Mutating an antibody Fv against a ribonuclease P protein

The target is the ribonuclease P protein component from Micrococcales: MVVVQMRTHSMTDPGPTRVGFVVSKAVGDAVTRNRVKRILRHAVAARLSQIGEGQDIVIRALPSASHGVSTTGSRRLRAEVDTLLDRVCESSPSRPSPLVSR

The starting Fv, numbered sequentially along each chain, is: VH: QVQLQESGPGLVAPSQSLSITCTVSGFSLTSYFVNWVRQPPGKGLEWLGMINTGGKTSYNSALKSRLSISKDNSKSQVFLKMNSLHTDDTARYYCARELYDNFDYWGQGTTVTVSS VL: DIVLTQSPASLSASVGETVTITCRASGNIDKELAWYQQKQGKSPQLLVYYSWILADGVPSRFSGSGSGTQYSLKINSLQPDDFGSYYCQHSDDKSMTFGGGTKLEIK

Modelled complex:
């Protein structure tokens, strides 16, 4: 339902971690997109202290993320974000390879 | 490789209709949205409208009454029609592929001059 | 509908300088703002989306920032190839809009 990318800032001038939530018209109408964004923001907020500072994080919602607005779908969406954040946080601080979007 | 190419009439008289064809290659019209944008000489970019993967359209509200966008997925073509042309419609007309609400590939554009 | 106001309308700068172009939205757009570069005689090219995410292949001397109604594009260490016009863009469910543009000229 989503793709996650993370990149470390310059080590000589680290700033606060930034998170981008890219939820396009392909996901649905404004109501659907706002609900998806809210779910993604909440999932990342729970992990920010573990991520720390100096990171750029991009979360891209695929069209199937529209299923995440149901009660069961929102649990799956949150779990997917947690799994993908674990993977990118386990990688070296160097820039991870972008995941291919479909 | 992704390509978009516009083909239009060049010169059109006022009050007539404009038809432009965007031919795409390297991607499917069932997978990406396509947008139309124009640029009058020496001026900025103006969004005209779009067609989604399912064929639903959306238009610039100021121009909606004069615009029609359609496509033929099997021919990889998107069509723009504009009625009741004015000299102010003189511009370079672009089609662009949309990814994540942004235009990642553009055609080179075709110039349309509206002159008597 | 959202209106985007770019400033300045034109800007002169020398190679090696740092410049900043701004885009103001008429309402909160929640970082849903893109930047395009148009070199003279060519089609526009995507530089930045979601206020700060660089498009593939864009040099890191370009950076975007902003939130709410105020957004900026910064170009560090200006190169000869950077001269041209710059446009901000926002889209919602029903429409898209461009800023009026900023022309960046060599001093």
């Amino acid at each position: 339902m989503v793709v996650v990318q993370m990149r470390t800032h310059s080590m000589t001038d680290p700033g606060p971690t930034r998170v981008g939530f890219v939820v396009s018209k392909a996901v649905g109408d404004a109501v659907t997109r706002n609900r998806v964004k809210r779910i993604l923001r909440h999932a990342v907020a729970a992990r920010l202290s573990q991520i720390g500072e100096g990171q750029d994080i991009v979360i891209r919602a695929l069209p199937s993320a529209s299923h995440g607005v149901s009660t069961t779908g929102s649990r799956r969406l949150r779990a997917e974000v947690d799994t993908l954040l674990d993977r990118v946080c386990e990688s070296s601080p160097s820039r991870p390879s972008p995941l291919v979007s479909r | 490789q992704v390509q978009l190419q516009e083909s239009g009439p060049g010169l059109v008289a006022p009050s007539q209709s404009l038809s432009i064809t965007c031919t795409v290659s390297g991607f499917s019209l069932t997978s990406y949205f396509v947008n139309w944008v124009r640029q009058p000489p020496g001026k900025g970019l103006e969004w005209l409208g779009m067609i989604n993967t399912g064929g639903k359209t959306s238009y610039n509200s100021a121009l909606k009454s004069r615009l029609s966008i359609s496509k033929d997925n099997s021919k990889s073509q998107v069509f723009l029609k504009m009625n009741s042309l004015h000299t102010d419609d003189t511009a370079r007309y672009y089609c662009a592929r949309e990814l994540y609400d942004n235009f990642d590939y553009w055609g080179q554009g075709t110039t349309v001059t509206v002159s008597s | 509908d959202i209106v985007l106001t770019q400033s300045p309308a034109s800007l002169s700068a020398s190679v090696g300088e740092t410049v900043t172009i701004t885009c103001r939205a008429s309402g909160n757009i929640d970082k849903e703002l893109a930047w395009y570069q148009q070199k003279q005689g060519k089609s526009p090219q995507l530089l930045v989306y979601y206020s700060w995410i660089l498009a593939d292949g864009v040099p890191s001397r370009f950076s975007g920032s902003g939130s709410g109604t105020q957004y900026s594009l910064k170009i560090n260490s200006l190169q000869p190839d950077d001269f041209g016009s710059y446009y901000c863009q926002h889209s919602d469910d029903k429409s898209m809009t461009f800023g009026g543009g900023t022309k960046l000229e060599i001093k």

All structures and binding effects here are model predictions, and experiments might show something different.

Does light-chain I53A+S91N undermine what the starting design does well, given that I53 rests against target V58 and S91 only grazes target K25? Yes, predicted binding weakens, so the starting design remains the parent. N91 hydrogen-bonds to K25 and heavy-chain Y100 reaches target L62, but A53 hardly meets V58 and light-chain Y50 leaves target F21. The lost nonpolar contact may outweigh the gains.

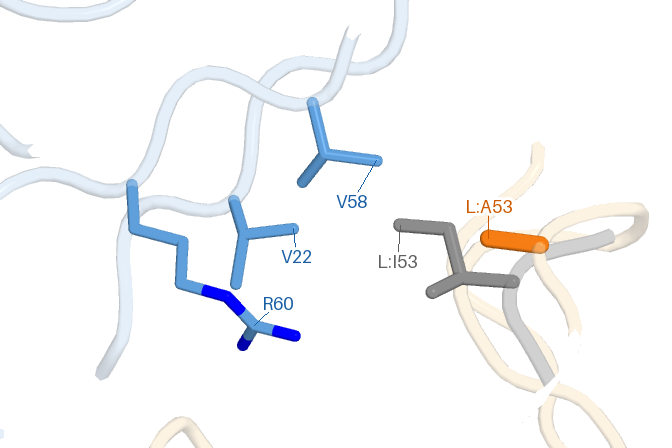
Light-chain I53A, with the old side chain in gray, the new one in orange, and target V22, V58 and R60 in blue. Dashes in these pictures mark polar contacts in a single prediction; the text follows the consensus of the predictions, so the two can differ.

Is there any binding benefit from light-chain E32L, which replaces a CDR-L1 glutamate salt-bridged to target K37? None. It is a large predicted liability, and no reliable bound structure emerges. Leucine is similar in size but cannot pair with lysine, which suggests that the charge matters.

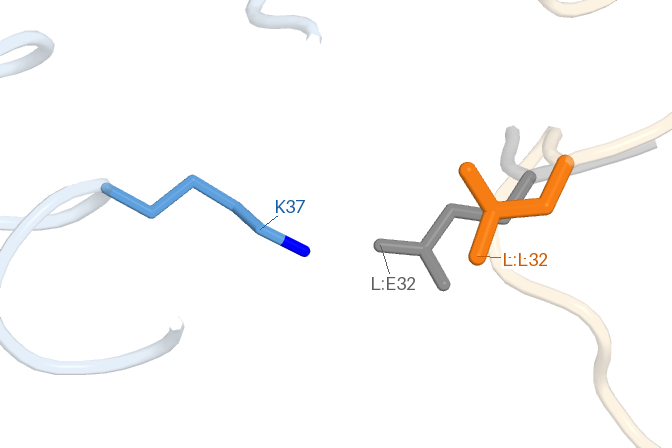
Light-chain E32L beside target K37.

Does the mutant with heavy-chain E98Q + light-chain Y50R hold the target as well as the parent, where E98 pairs with target K25 and Y50 lies against target G20 and F21? No, it is predicted to hold on less well. Q98 only brushes K25, and R50 finds no stable partner. Heavy-chain D101 loses contacts with target S24 and the K25 backbone, though others form, including a backbone hydrogen bond from heavy-chain L99 to K25. Both mutations make the binder more positive, which probably suits this basic surface poorly.

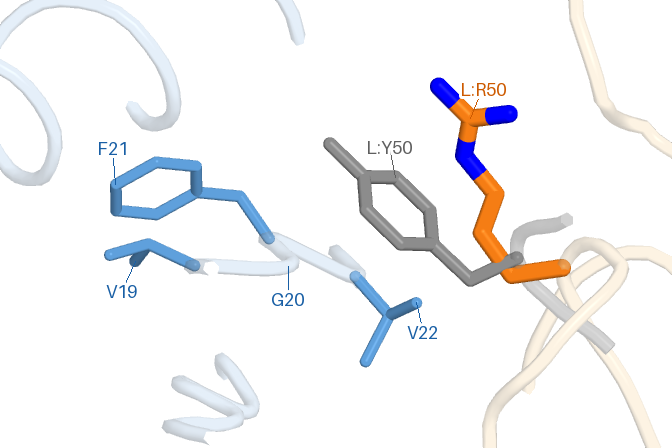
Light-chain Y50R with target V19, G20, F21 and V22.

Is binding enhanced by heavy-chain Y100T + light-chain I53L, which alters a CDR-H3 ring touching target V22 and R60 and the CDR-L2 contact with target V58? No, predicted binding is greatly diminished, and the binder's placement becomes uncertain. Threonine may be a poor substitute for the broad ring, but the reshaped side chain at 53 could also contribute.

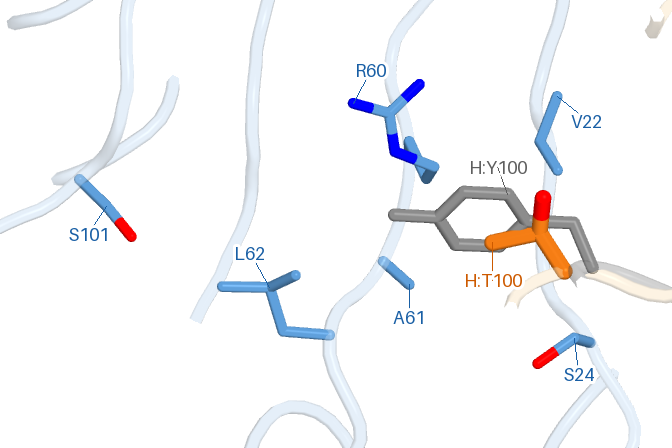
Heavy-chain Y100T among target V22, S24, R60 and L62.

Does light-chain S91T+D93I undermine CDR-L3, where S91 skims target K25 while D93 touches target D29 and A30, hydrogen-bonds to the A30 backbone and pairs with target R33? Yes, modelled binding suffers severely, leaving no dependable contacts to inspect. Isoleucine can make neither of the aspartate's polar bonds, a plausible cause, although the two mutations are not separated.

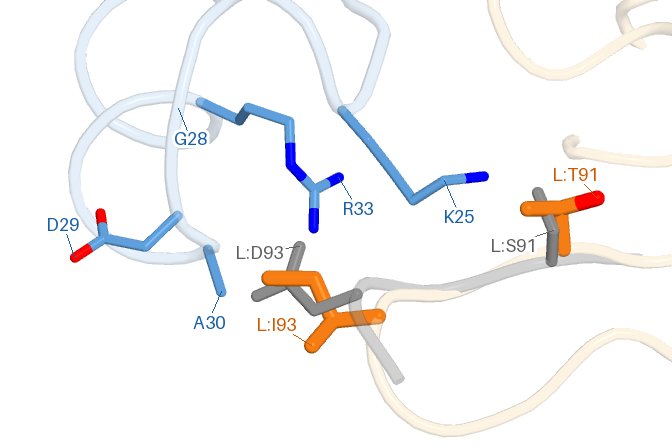
Light-chain S91T+D93I near target K25, D29, A30 and R33.

Does any benefit come from light-chain Y49N+Y50A, given that framework Y49 leans on and hydrogen-bonds to target R60 while Y50 covers target G20 and F21? None. The pair is a major computed liability, with no well-defined complex. Removing two adjacent rings probably strips away too much contact surface.

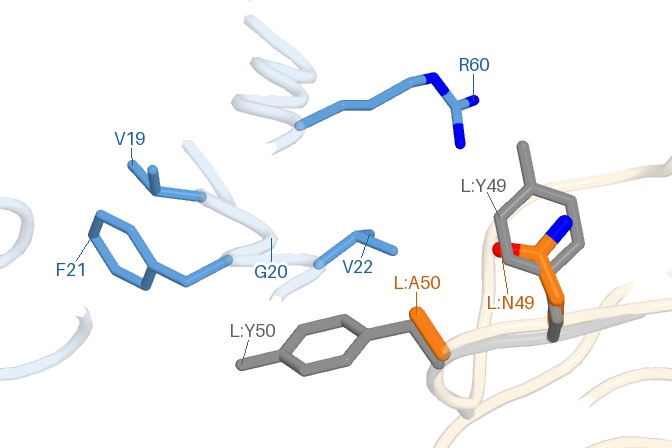
Light-chain Y49N+Y50A, laid onto the parent's pose, with target G20, F21, V22 and R60.

Does heavy-chain Y100T + light-chain D93S hold on as well as the parent, whose Y100 meets target V22 and R60 and whose D93 engages target D29, A30 and R33? No, its predicted hold is far weaker, and its position on the target is unclear. Small neutral side chains presumably replace neither the ring's surface nor the aspartate's charge, though the share of each is unknown.

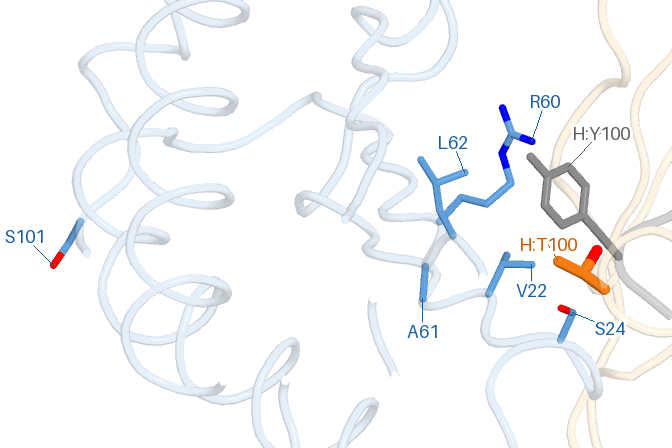
Heavy-chain Y100T with target V22, R60, A61 and L62.

Is binding enhanced by heavy-chain Y100D, which puts an acid in place of the ring lying against target V22 and R60? Yes, predicted binding is enhanced, and this mutant becomes the parent. D100 still touches V22 and adds a salt bridge to R60. Pairing with the arginine appears to more than repay the loss of aromatic surface.

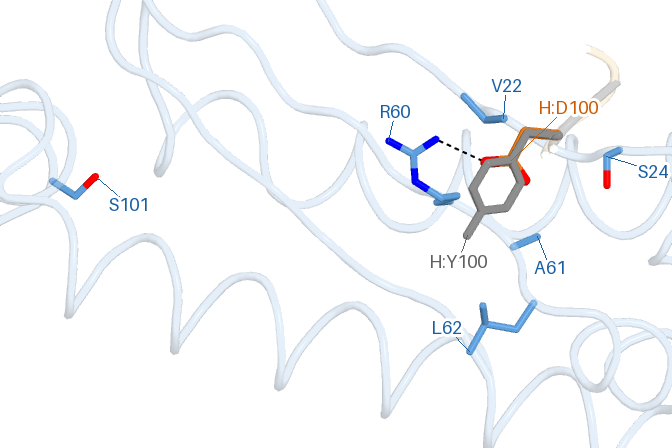
Heavy-chain Y100D with target V22, S24, R60 and L62.

Does light-chain W52F+D93G undermine this parent, in which W52 of CDR-L2 spans target R18, V19, G20 and D56, and D93 bonds to target A30 and R33? Yes, computed binding falls sharply, and the bound arrangement cannot be trusted. Phenylalanine offers a smaller ring, while glycine removes the acid and may loosen CDR-L3. Either could account for the loss.

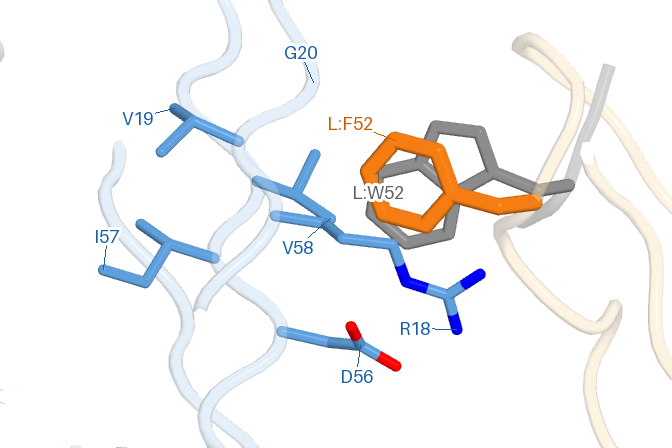
Light-chain W52F with target R18, V19, G20 and D56.

Is there any benefit from light-chain Y49K+D92T, which changes the tyrosine bonded to target R60 and a CDR-L3 aspartate that scarcely reaches target K25? Yes, a predicted benefit, and both mutations are carried forward. K49 makes no lasting contact, and T92 stays at the fringe of K25. Light-chain Y50 moves from target G20 and F21 to V22, and light-chain S91 gains a hydrogen bond to K25. These adjustments may help, but the contacts do not clearly explain the gain.

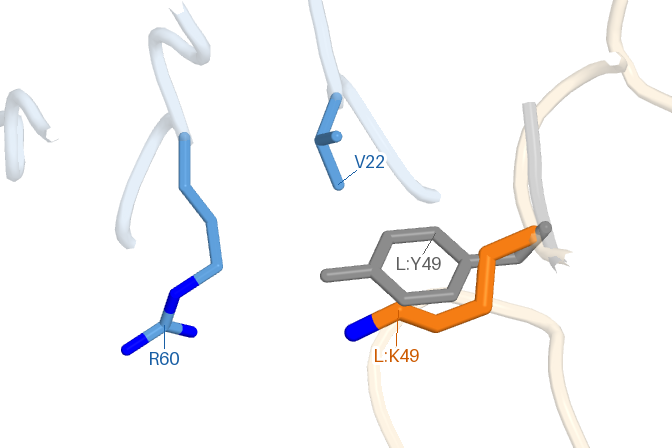
Light-chain Y49K near target V22 and R60.

Does the light-chain E32Y mutant hold on as well as the parent, where E32 now pairs with both target R33 and K37? No, it is expected to hold on much less well. Y32 lies along K37 and hydrogen-bonds to the target F21 backbone, but both salt bridges disappear, as does the bond from light-chain S91 to target K25. As with leucine, a neutral side chain seems unable to stand in for the acid.

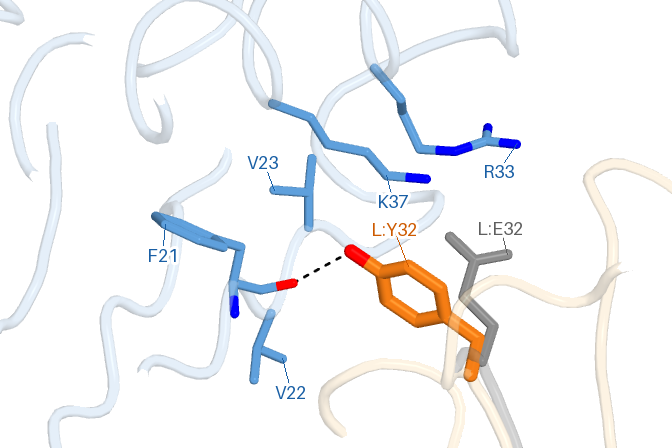
Light-chain E32Y with target F21, R33 and K37.

Is binding enhanced by heavy-chain D100N, at the aspartate that touches target V22 and forms a salt bridge with target R60? No, modelled binding is greatly diminished, with no reliable placement. Asparagine keeps nearly the same shape without the charge, so a side chain this small probably depends on its attraction to R60.

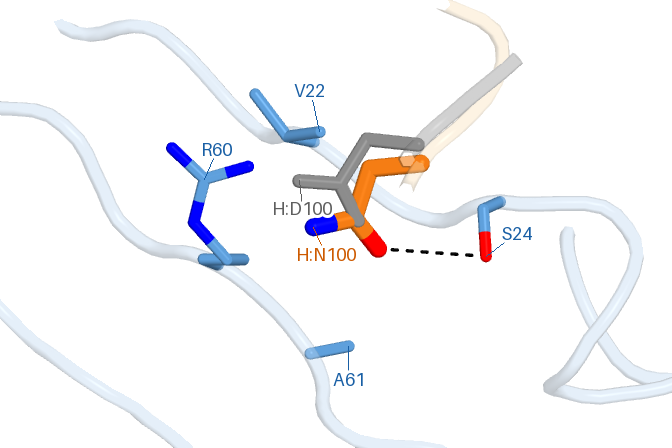
Heavy-chain D100N with target V22, S24, R60 and A61.

Does heavy-chain M50P+D100M undermine the parent, where M50 of CDR-H2 only brushes target K25 and D100 engages target V22 and R60? Yes, predicted binding drops steeply, and the complex is poorly defined. Methionine cannot form the R60 salt bridge, and proline may also distort the backbone at the base of CDR-H2.

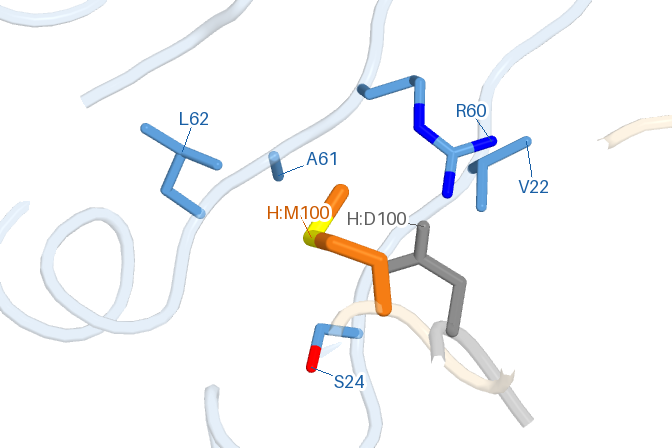
Heavy-chain D100M among target V22, S24, R60 and L62.

Is anything gained from heavy-chain D101S + light-chain D30N, given that D101 touches target S24 and bonds to both the backbone and side chain of target K25, while D30 pairs with target K37 and R41? Nothing. The pair is a large predicted liability, and its contacts are too uncertain to read. Neutralizing two acids likely costs much of the attraction to these basic residues, though neither mutation can be singled out.

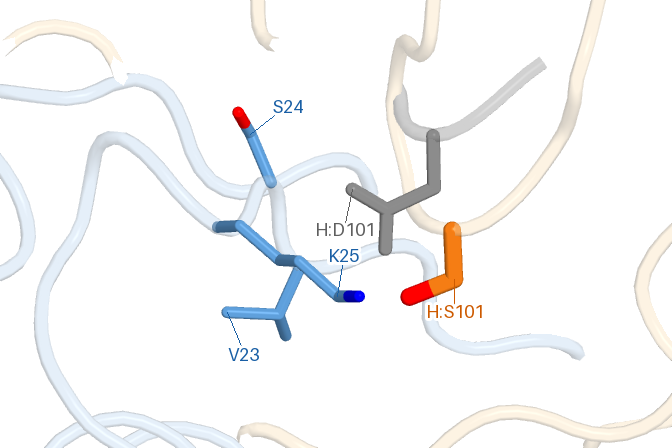
Heavy-chain D101S beside target V23, S24 and K25.

Does light-chain K49Y+I53W hold on as well as the parent, where K49 has no settled partner and I53 rests on target V58? Yes, and it is predicted to hold even better, so both mutations are kept. The restored Y49 meets target V22, and W53 spreads over target Q5, M6, R7, D56, I57 and V58. The binder shifts: light-chain Y50 regains target G20 and F21, and the light-chain L54 backbone hydrogen-bonds to target R7. Salt bridges from light-chain D30 to target K37 and from light-chain E32 to target R33 are lost. The broad indole covering the target's strands plausibly drives the gain, but it is not tested alone.

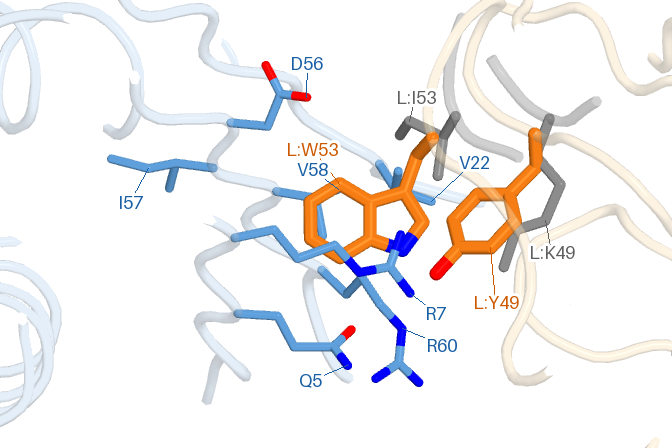
Light-chain K49Y+I53W with target Q5, R7, V22, D56, I57 and V58.

This mutant is the best design overall, with far better predicted binding than the start and a confidently modelled interface. It carries heavy-chain Y100D and light-chain I53W+D92T: VH: QVQLQESGPGLVAPSQSLSITCTVSGFSLTSYFVNWVRQPPGKGLEWLGMINTGGKTSYNSALKSRLSISKDNSKSQVFLKMNSLHTDDTARYYCARELDDNFDYWGQGTTVTVSS VL: DIVLTQSPASLSASVGETVTITCRASGNIDKELAWYQQKQGKSPQLLVYYSWWLADGVPSRFSGSGSGTQYSLKINSLQPDDFGSYYCQHSTDKSMTFGGGTKLEIK

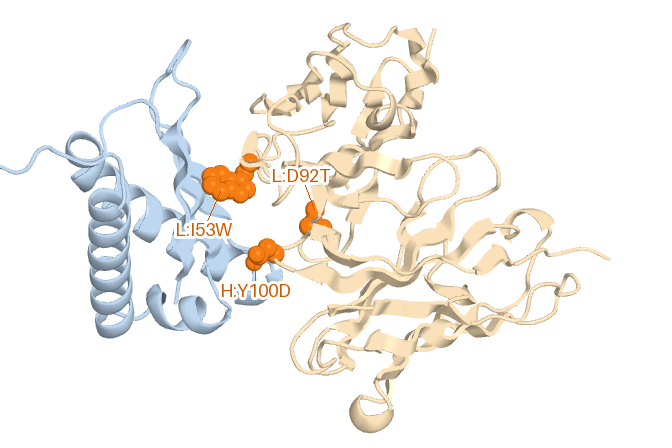
The final complex, with the target in pale blue, the binder in pale orange and side chains that differ from the start as orange spheres.

What, then, does this target want from a binder? The predictions favor acids placed directly against its basic residues: heavy-chain E98 and D101 at target K25, heavy-chain D100 at target R60, light-chain E32 at target K37 and light-chain D93 at target R33. Single mutations support this at heavy-chain 100 and light-chain 32, while the other evidence comes from pairs. Placement seems to count for more than net charge, since the peripheral light-chain D92 can be given up.

The predictions also favor broad aromatic side chains at light-chain 50, 52 and 53, covering the target's strands around Q5 to R7, R18 to V22 and D56 to V58. Light-chain 49 appears more forgiving. Heavy-chain F33 against target K25 and A26, and light-chain D56 paired with target R7, complete the modelled interface but are untested. The changes to avoid are neutralizing the paired acids, even with look-alike amides, and trading the CDR-L2 rings for smaller or positively charged side chains.